# Nanobody substitutions against a nucleotidyltransferase

Target, a nucleotidyltransferase: MIPYAHLKVLRKLYERLKDSNVNWVVTGSLGFALQGVPVEPHDIDIQTDKEGAYEIERLFSEFVVEPVRFKESEIIRSHFGVLTIDGIKVEIMGDIQKKVEGKWEPPVDINRYKRFVQIEGMKIPVLDLEYEYQAYLKLGRIKKAEMLKKFLEQREK

Starting nanobody, numbered sequentially along its chain: QVQLVESGGALVQPGGSLRLSCAASGFVFGISGMRWYRQAPGKEREWVAGIKLFGDKTSYEDSVEGRFTISRDDARNTVYLQMNSLKPEDTAVYYCTKRDLGVNVVDPDDYWGQGTQVTVSS

The two are predicted to dock like this:
């Protein structure tokens, strides 16, 4: 179930992005919840390309807490920014890359793994759950990966 | 976008062999559950063989077990159906399928290729 506060913020994101050229998907716990996974969403996580990250920053400039810039950790890098909308943190990751076996993979082609969820008159782009499972394994996030695995196995039955 | 393209269907004599291929894209191929179905003229689609999600098990419809083998090549994103000891009752259009496991996704629950015709006759 999606909390009302998250739906309100999601609508603000949707209304400004639907008429833009930004290529985006909702990922993370909200993306899971939108696809029926029984989790409580926390932050709203948006994946996009580099150009999309900077365009989101421009389109939502009044909500920016952390301007988009390239950030690199040991195993993840992206053009990263943070918004706060109605008290909910929204993270933006443009051209997210994972380091696997010492090498940076190319940025994800989000169009390849984009799916759509119809909710409250919105057609929300989300990231495929099988892709998310593999991504969490690559990042060593085993508990999150196992949660997705169990959900997917039960749905296959 | 999920895309599935079957190939390899042909006319063969009874007792012959045939290998079908299914080229796949738009999902994480190596962990996804994949299935073959078939549809004979005037009949409903029937399940033939499958590889379960996470790739740990294969299964077969009783009438093809021992004769058909499902496999996949992760490097080529391709699922195969090796069909041996073919019988006239195996005549059908064969479809490669993948199930969409997300709830509330607007597209159909399953994805299907266009199919490839297998005809077994003397």
């Amino acid at each position: 179930m999606i909390p009302y506060a998250h739906l309100k913020v999601l609508r603000k994101l949707y209304e400004r992005l639907k008429d833009s050229n930004v290529n985006w998907v909702v990922t993370g716990s909200l993306g899971f919840a939108l696809q029926g996974v029984p989790v409580e969403p926390h932050d709203i996580d948006i994946q996009t390309d580099k150009e999309g990250a900077y365009e989101i920053e421009r389109l939502f400039s009044e909500f920016v807490v952390e301007p988009v810039r390239f950030k690199e950790s040991e195993i993840i890098r992206s053009h990263f920014g943070v918004l706060t909308i109605d008290g909910i943190k929204v993270e933006i990751m443009g051209d997210i890359q994972k380091k696997v076996e010492g090498k940076w993979e190319p940025p994800v082609d989000i169009n390849r793994y984009k799916r759509f969820v119809q909710i409250e008159g919105m057609k929300i782009p989300v990231l495929d759950l099988e892709y998310e499972y593999q991504a969490y394994l690559k990042l060593g996030r085993i508990k999150k990966a196992e949660m997705l695995k169990k959900f997917l196995e039960q749905r296959e039955k | 976008q999920v895309q599935l393209v079957e190939s390899g269907g042909a006319l063969v004599q009874p007792g012959g062999s045939l290998r079908l291929s299914c080229a796949a894209s738009g999902f994480v191929f190596g962990i996804s559950g994949m299935r073959w179905y078939r549809q004979a003229p005037g009949k409903e689609r029937e399940w033939v063989a499958g590889i379960k999600l996470f790739g740990d098990k294969t299964s077969y419809e009783d009438s093809v077990e021992g004769r058909f083998t499902i496999s996949r090549d992760d490097a080529r994103n391709t699922v195969y159906l090796q069909m041996n000891s073919l019988k006239p009752e195996d005549t059908a259009v064969y479809y490669c399928t993948k199930r969409d496991l997300g709830v509330n996704v607007v597209d159909p629950d399953d994805y299907w290729g266009q199919g490839t015709q297998v005809t077994v006759s003397s």

All structures and binding changes here come from computation, not measurement.

## Binder loops facing the target's helices

Problem: For tighter predicted binding, is the nanobody's CDR1 substitution Gly30 to Ser worth synthesizing?

Solution: Likely yes; predicted binding improves. Gly30 has no steady target contact, while serine grazes target Gln134. Contacts also appear elsewhere, including binder Leu53 against target Glu156, so the benefit may be indirect. This design becomes the reference, the best so far, on which substitutions are made.

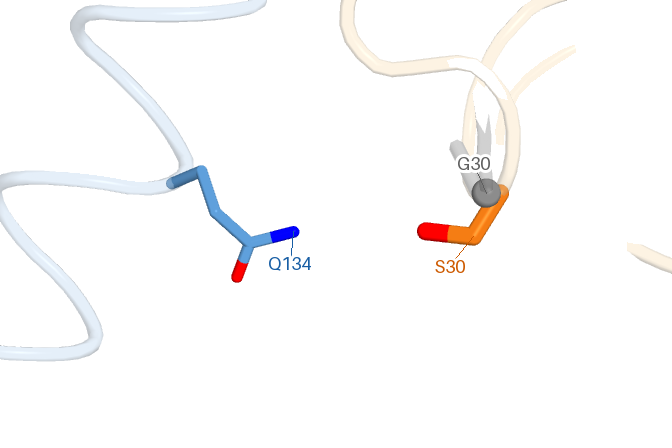
Gly30 to Ser near target Gln134, with the old residue gray, the new orange and the target blue. The close-ups each come from a single predicted structure, whose polar contacts are dashed; some don't hold up in repeat predictions, and the text doesn't count them.

Problem: Report the expected outcome of Phe54 to Lys in CDR2.

Solution: Binding is predicted to be much impaired. Phe54 nestles against target Tyr133, Lys149, Leu152 and Glu153, whereas the lysine design has no reliable pose. A flexible, charged chain probably replaces a nonpolar ring poorly here.

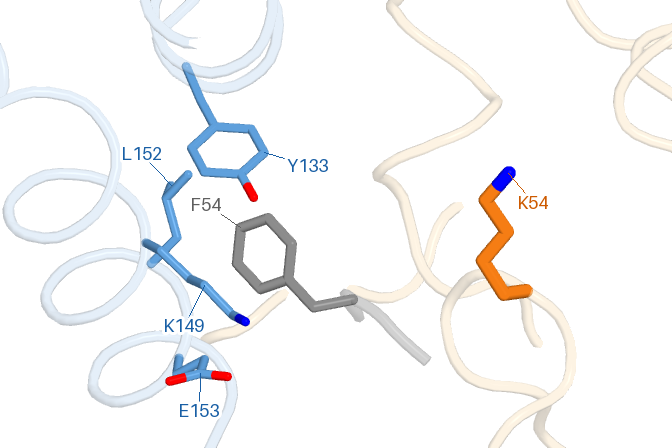
Phe54 to Lys, overlaid on the reference pose, with target Tyr133, Lys149, Leu152 and Glu153.

Problem: Would dropping Arg99 to Thr, in CDR3, mean missing a better binder?

Solution: No, drop it; predicted binding falls sharply. Arg99 hydrogen-bonds to the backbone of target Glu156. The threonine design cannot be placed confidently, perhaps because its short side chain cannot reach that far.

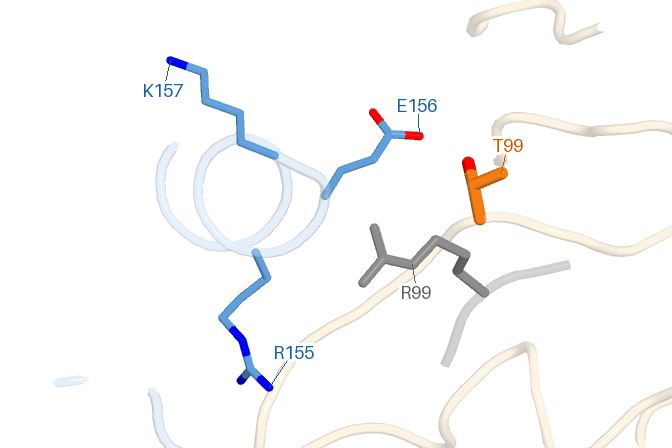
Arg99 to Thr, overlaid on the reference pose, with target Arg155, Glu156 and Lys157.

Problem: Does Ser32 to Ile, in CDR1, improve on the reference?

Solution: No, modelled binding declines steeply. Ser32 hydrogen-bonds to target Glu130, and with isoleucine no dependable pose emerges. The branched side chain may be too bulky.

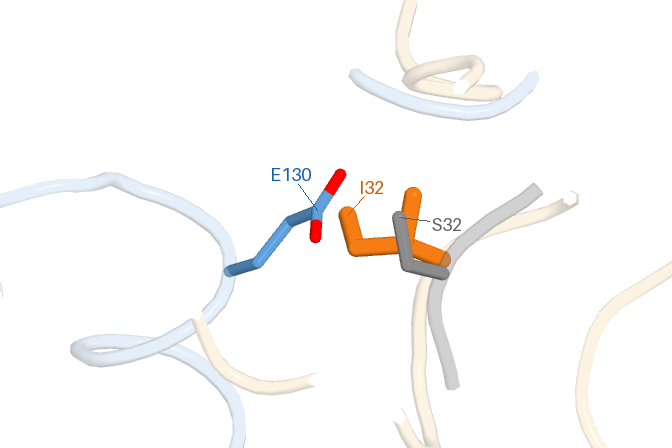
Ser32 to Ile, overlaid on the reference pose, with target Glu130.

Problem: Is Leu101 to Ala, in CDR3, worth making?

Solution: No, it is predicted to bind far worse. Leu101 rests against target Leu152, Arg155 and Glu156, with a backbone hydrogen bond to Arg155. Alanine leaves the pose uncertain, suggesting that leucine's close fit matters.

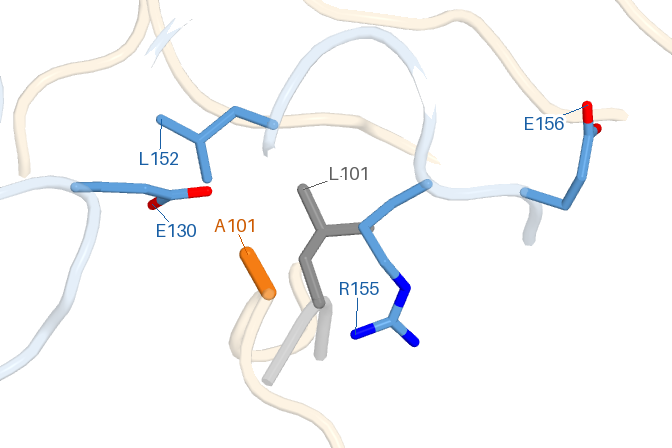
Leu101 to Ala with target Glu130, Leu152, Arg155 and Glu156.

## Along CDR3

Problem: How should Asp100 to Asn compare with the reference?

Solution: Binding is expected to improve, and Asn100 is carried forward. Aspartate makes no lasting target contact, and asparagine only brushes target Arg155. Binder Val105 gains packing against target Gln35, while some contacts elsewhere disappear. Removing a negative charge may help on a surface bearing glutamates, but the contacts do not settle the cause.

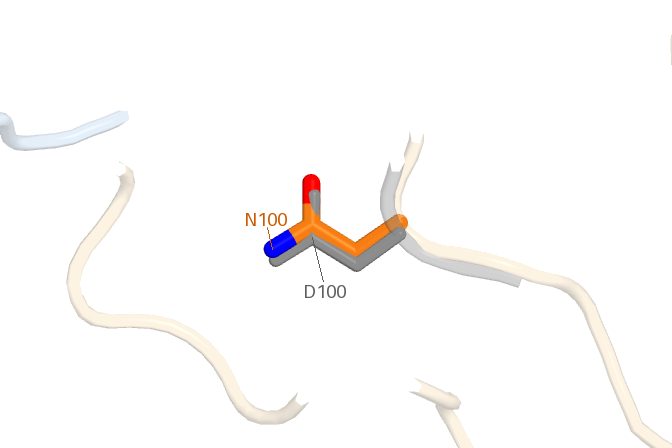
Asp100 to Asn, with no target residue near enough to draw.

Problem: Would skipping Gly102 to Ala overlook a better binder?

Solution: Yes, it is predicted to bind better, and Ala102 joins the reference. Glycine skims target Gln35 and Arg155; alanine packs against Gln35 and hydrogen-bonds to Arg155 through its backbone. Binder Asn104 also gains a hydrogen bond to the backbone of target Leu34. The methyl group plausibly fills a gap and steadies the loop.

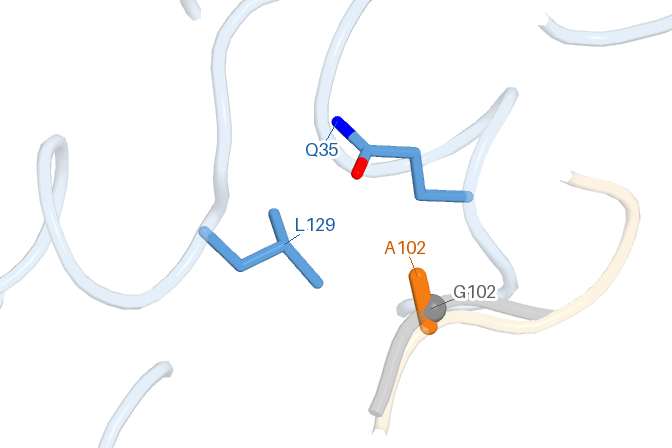
Gly102 to Ala with target Gln35 and Leu129.

Problem: Does Leu101 to Trp strengthen predicted binding?

Solution: No, computed binding is far weaker. Tryptophan keeps leucine's partners and adds packing and a hydrogen bond with target Glu130. However, binder Val103 loses its packing against target Arg155, and binder Asn104 trades target Leu34 for Gln118. The large ring may displace its neighbors.

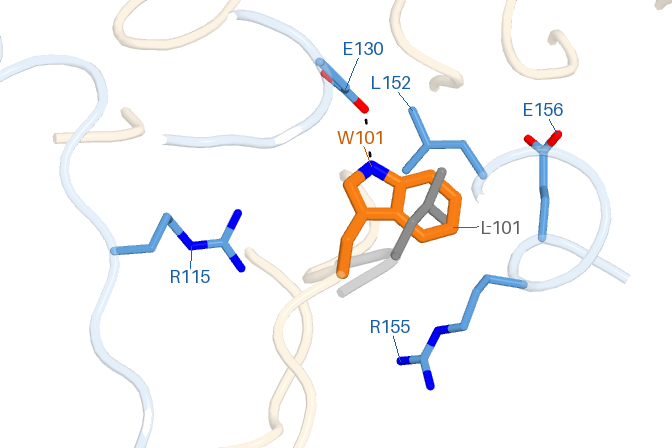
Leu101 to Trp with target Arg115, Glu130, Leu152, Arg155 and Glu156.

Problem: Does Val105 to Trp merit synthesis?

Solution: No, it is predicted to bind worse. Valine lies against target Gln35 and Phe116. Tryptophan hydrogen-bonds to Gln35 and reaches target Arg115 but gives up Phe116, suggesting that a compact nonpolar group fits better.

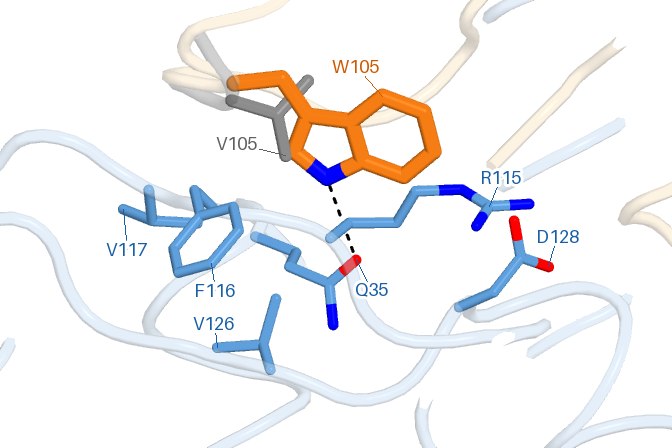
Val105 to Trp with target residues including Gln35, Arg115 and Phe116.

## CDR1 and CDR2

Problem: Give the expected outcome of Phe54 to Tyr.

Solution: Modelled binding is severely impaired. Phenylalanine's seat among target Tyr133, Lys149, Leu152 and Glu153 gives way to an uncertain pose. Tyrosine adds only a hydroxyl, so, as with lysine, the site may reject a polar tip or extra reach.

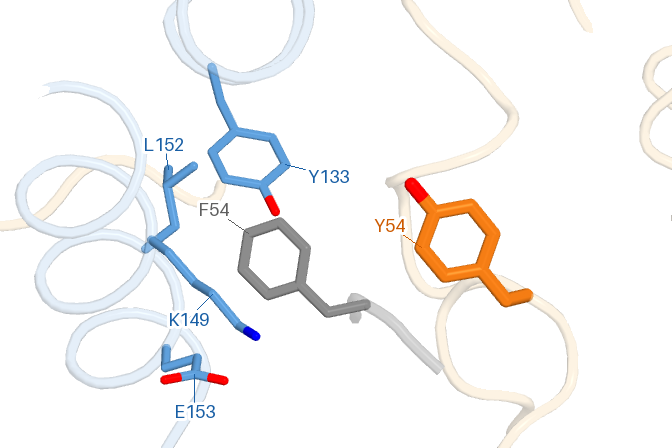
Phe54 to Tyr, overlaid on the reference pose, with target Tyr133, Lys149, Leu152 and Glu153.

Problem: Would leaving out Val28 to Pro sacrifice a better binder?

Solution: No, predicted binding is about the same, so Val28 stays. Valine contacts target Tyr131 and Gln134; proline contacts Glu130 and Tyr131. Either small nonpolar residue seems adequate.

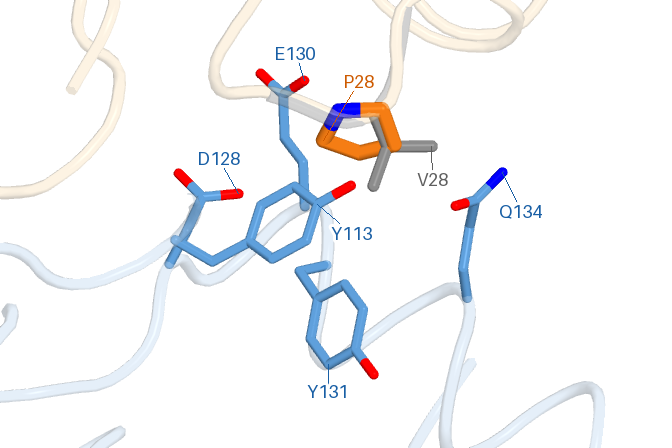
Val28 to Pro with target residues including Glu130, Tyr131 and Gln134.

Problem: Is the Ser32 to Ala design expected to bind better than the reference?

Solution: No, modelled binding is on a par, and Ser32 stays. Alanine loses the hydrogen bond to target Glu130 and makes only glancing contact, so that bond appears dispensable.

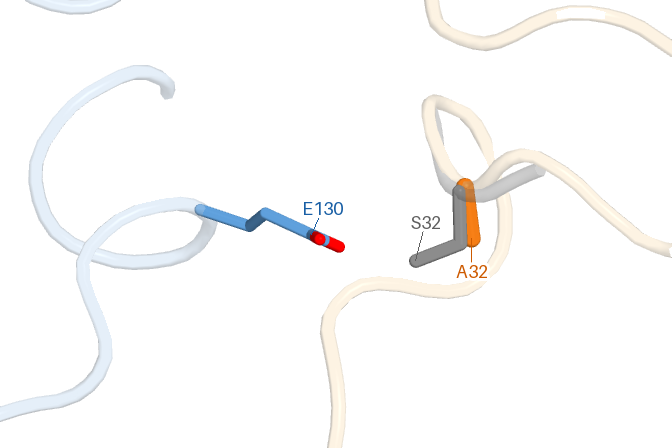
Ser32 to Ala with target Glu130.

Problem: Is Ser32 to Gly worth synthesizing?

Solution: No, it is expected to bind much worse. Glycine loses touch with target Glu130, and CDR1 contacts shift: binder Gly26 and Val28 release target Arg115 and Tyr131 respectively, while binder Phe27 and Phe29 gain packing. Since alanine is tolerated and isoleucine is not, a small side chain may hold the loop's shape without crowding it.

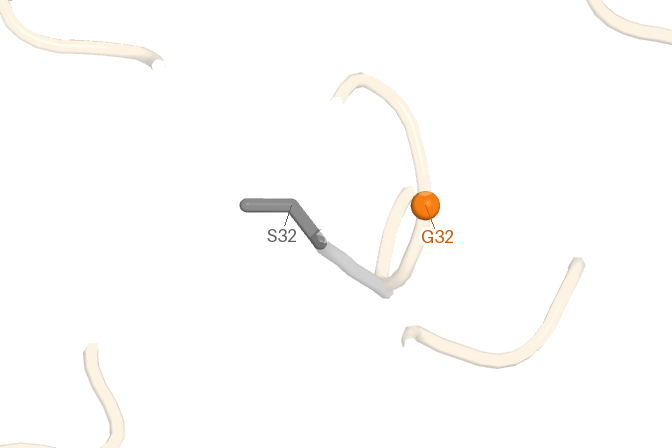
Ser32 to Gly, with the reference overlaid on the new pose and no target residue near enough to draw.

Problem: What outcome is expected from Gly33 to Lys?

Solution: Predicted binding is far below the reference. Glycine lightly touches target Glu156, and the lysine design finds no convincing pose. Although lysine could in principle pair with that glutamate, there may be no room for it.

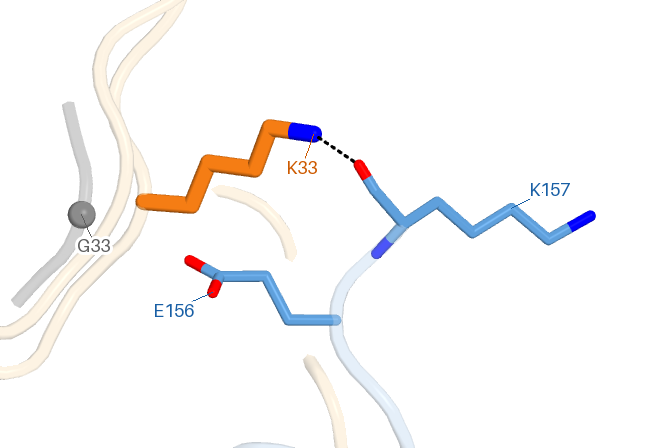
Gly33 to Lys with target Glu156 and Lys157.

Problem: Would omitting Leu53 to Lys mean missing a better design?

Solution: No, predicted binding drops greatly. Leu53 packs against target Leu152, Glu153 and Glu156, and its backbone hydrogen-bonds to Glu156. Lysine yields no trustworthy pose. Despite the nearby acids, this patch seems to favor nonpolar packing.

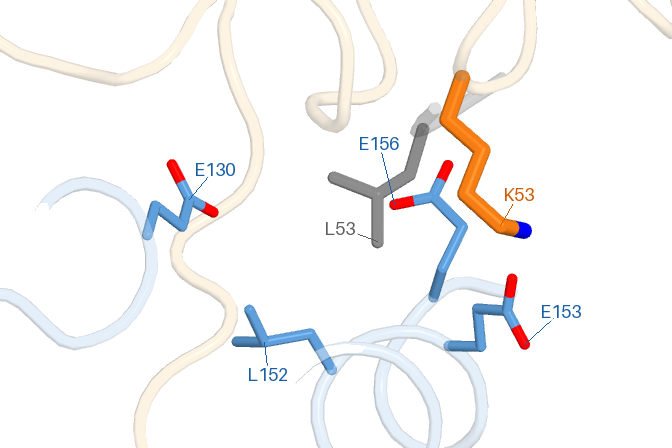
Leu53 to Lys with target Glu130, Leu152, Glu153 and Glu156.

Problem: Does Gly26 to Trp improve predicted binding?

Solution: No, computed binding declines sharply. Glycine's backbone hydrogen bond to target Arg115 is replaced by ring packing against target Arg112, and binder Gln1 loses its backbone bond to Arg112. The loop may need glycine's small size or backbone freedom.

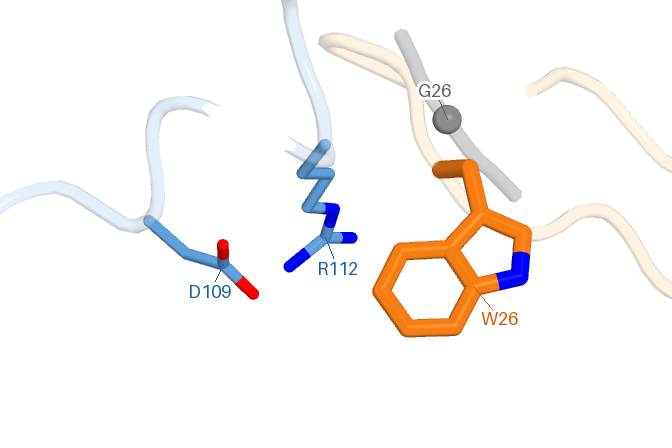
Gly26 to Trp with target Asp109 and Arg112.

## The whole interface

The best design combines Gly30 to Ser, Asp100 to Asn and Gly102 to Ala, and is predicted to bind far better than the start.

Its sequence: QVQLVESGGALVQPGGSLRLSCAASGFVFSISGMRWYRQAPGKEREWVAGIKLFGDKTSYEDSVEGRFTISRDDARNTVYLQMNSLKPEDTAVYYCTKRNLAVNVVDPDDYWGQGTQVTVSS

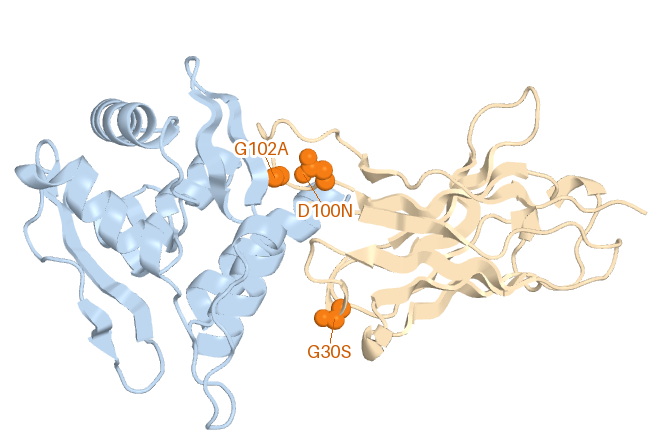
The final complex, with the target pale blue, the binder pale orange and side chains that differ from the start as orange spheres.

The predictions favor closely fitted nonpolar side chains, binder Leu53, Phe54 and Leu101, around target Leu152, with binder Arg99 reaching the backbone of target Glu156. Near target Gln35, they favor compact Ala102 and Val105 in CDR3. At the binder's lightly contacting positions, they prefer Asn100 to aspartate and Ser30 to glycine. CDR1 fares best with glycine kept at 26 and 33, valine or proline at 28, and serine or alanine at 32.

They disfavor lysine at binder position 53, polar tips at 54, shortening 99 or 101, and tryptophan at 101 or 105. On this surface, new contacts from a bulky side chain do not appear to repay the fit it disturbs.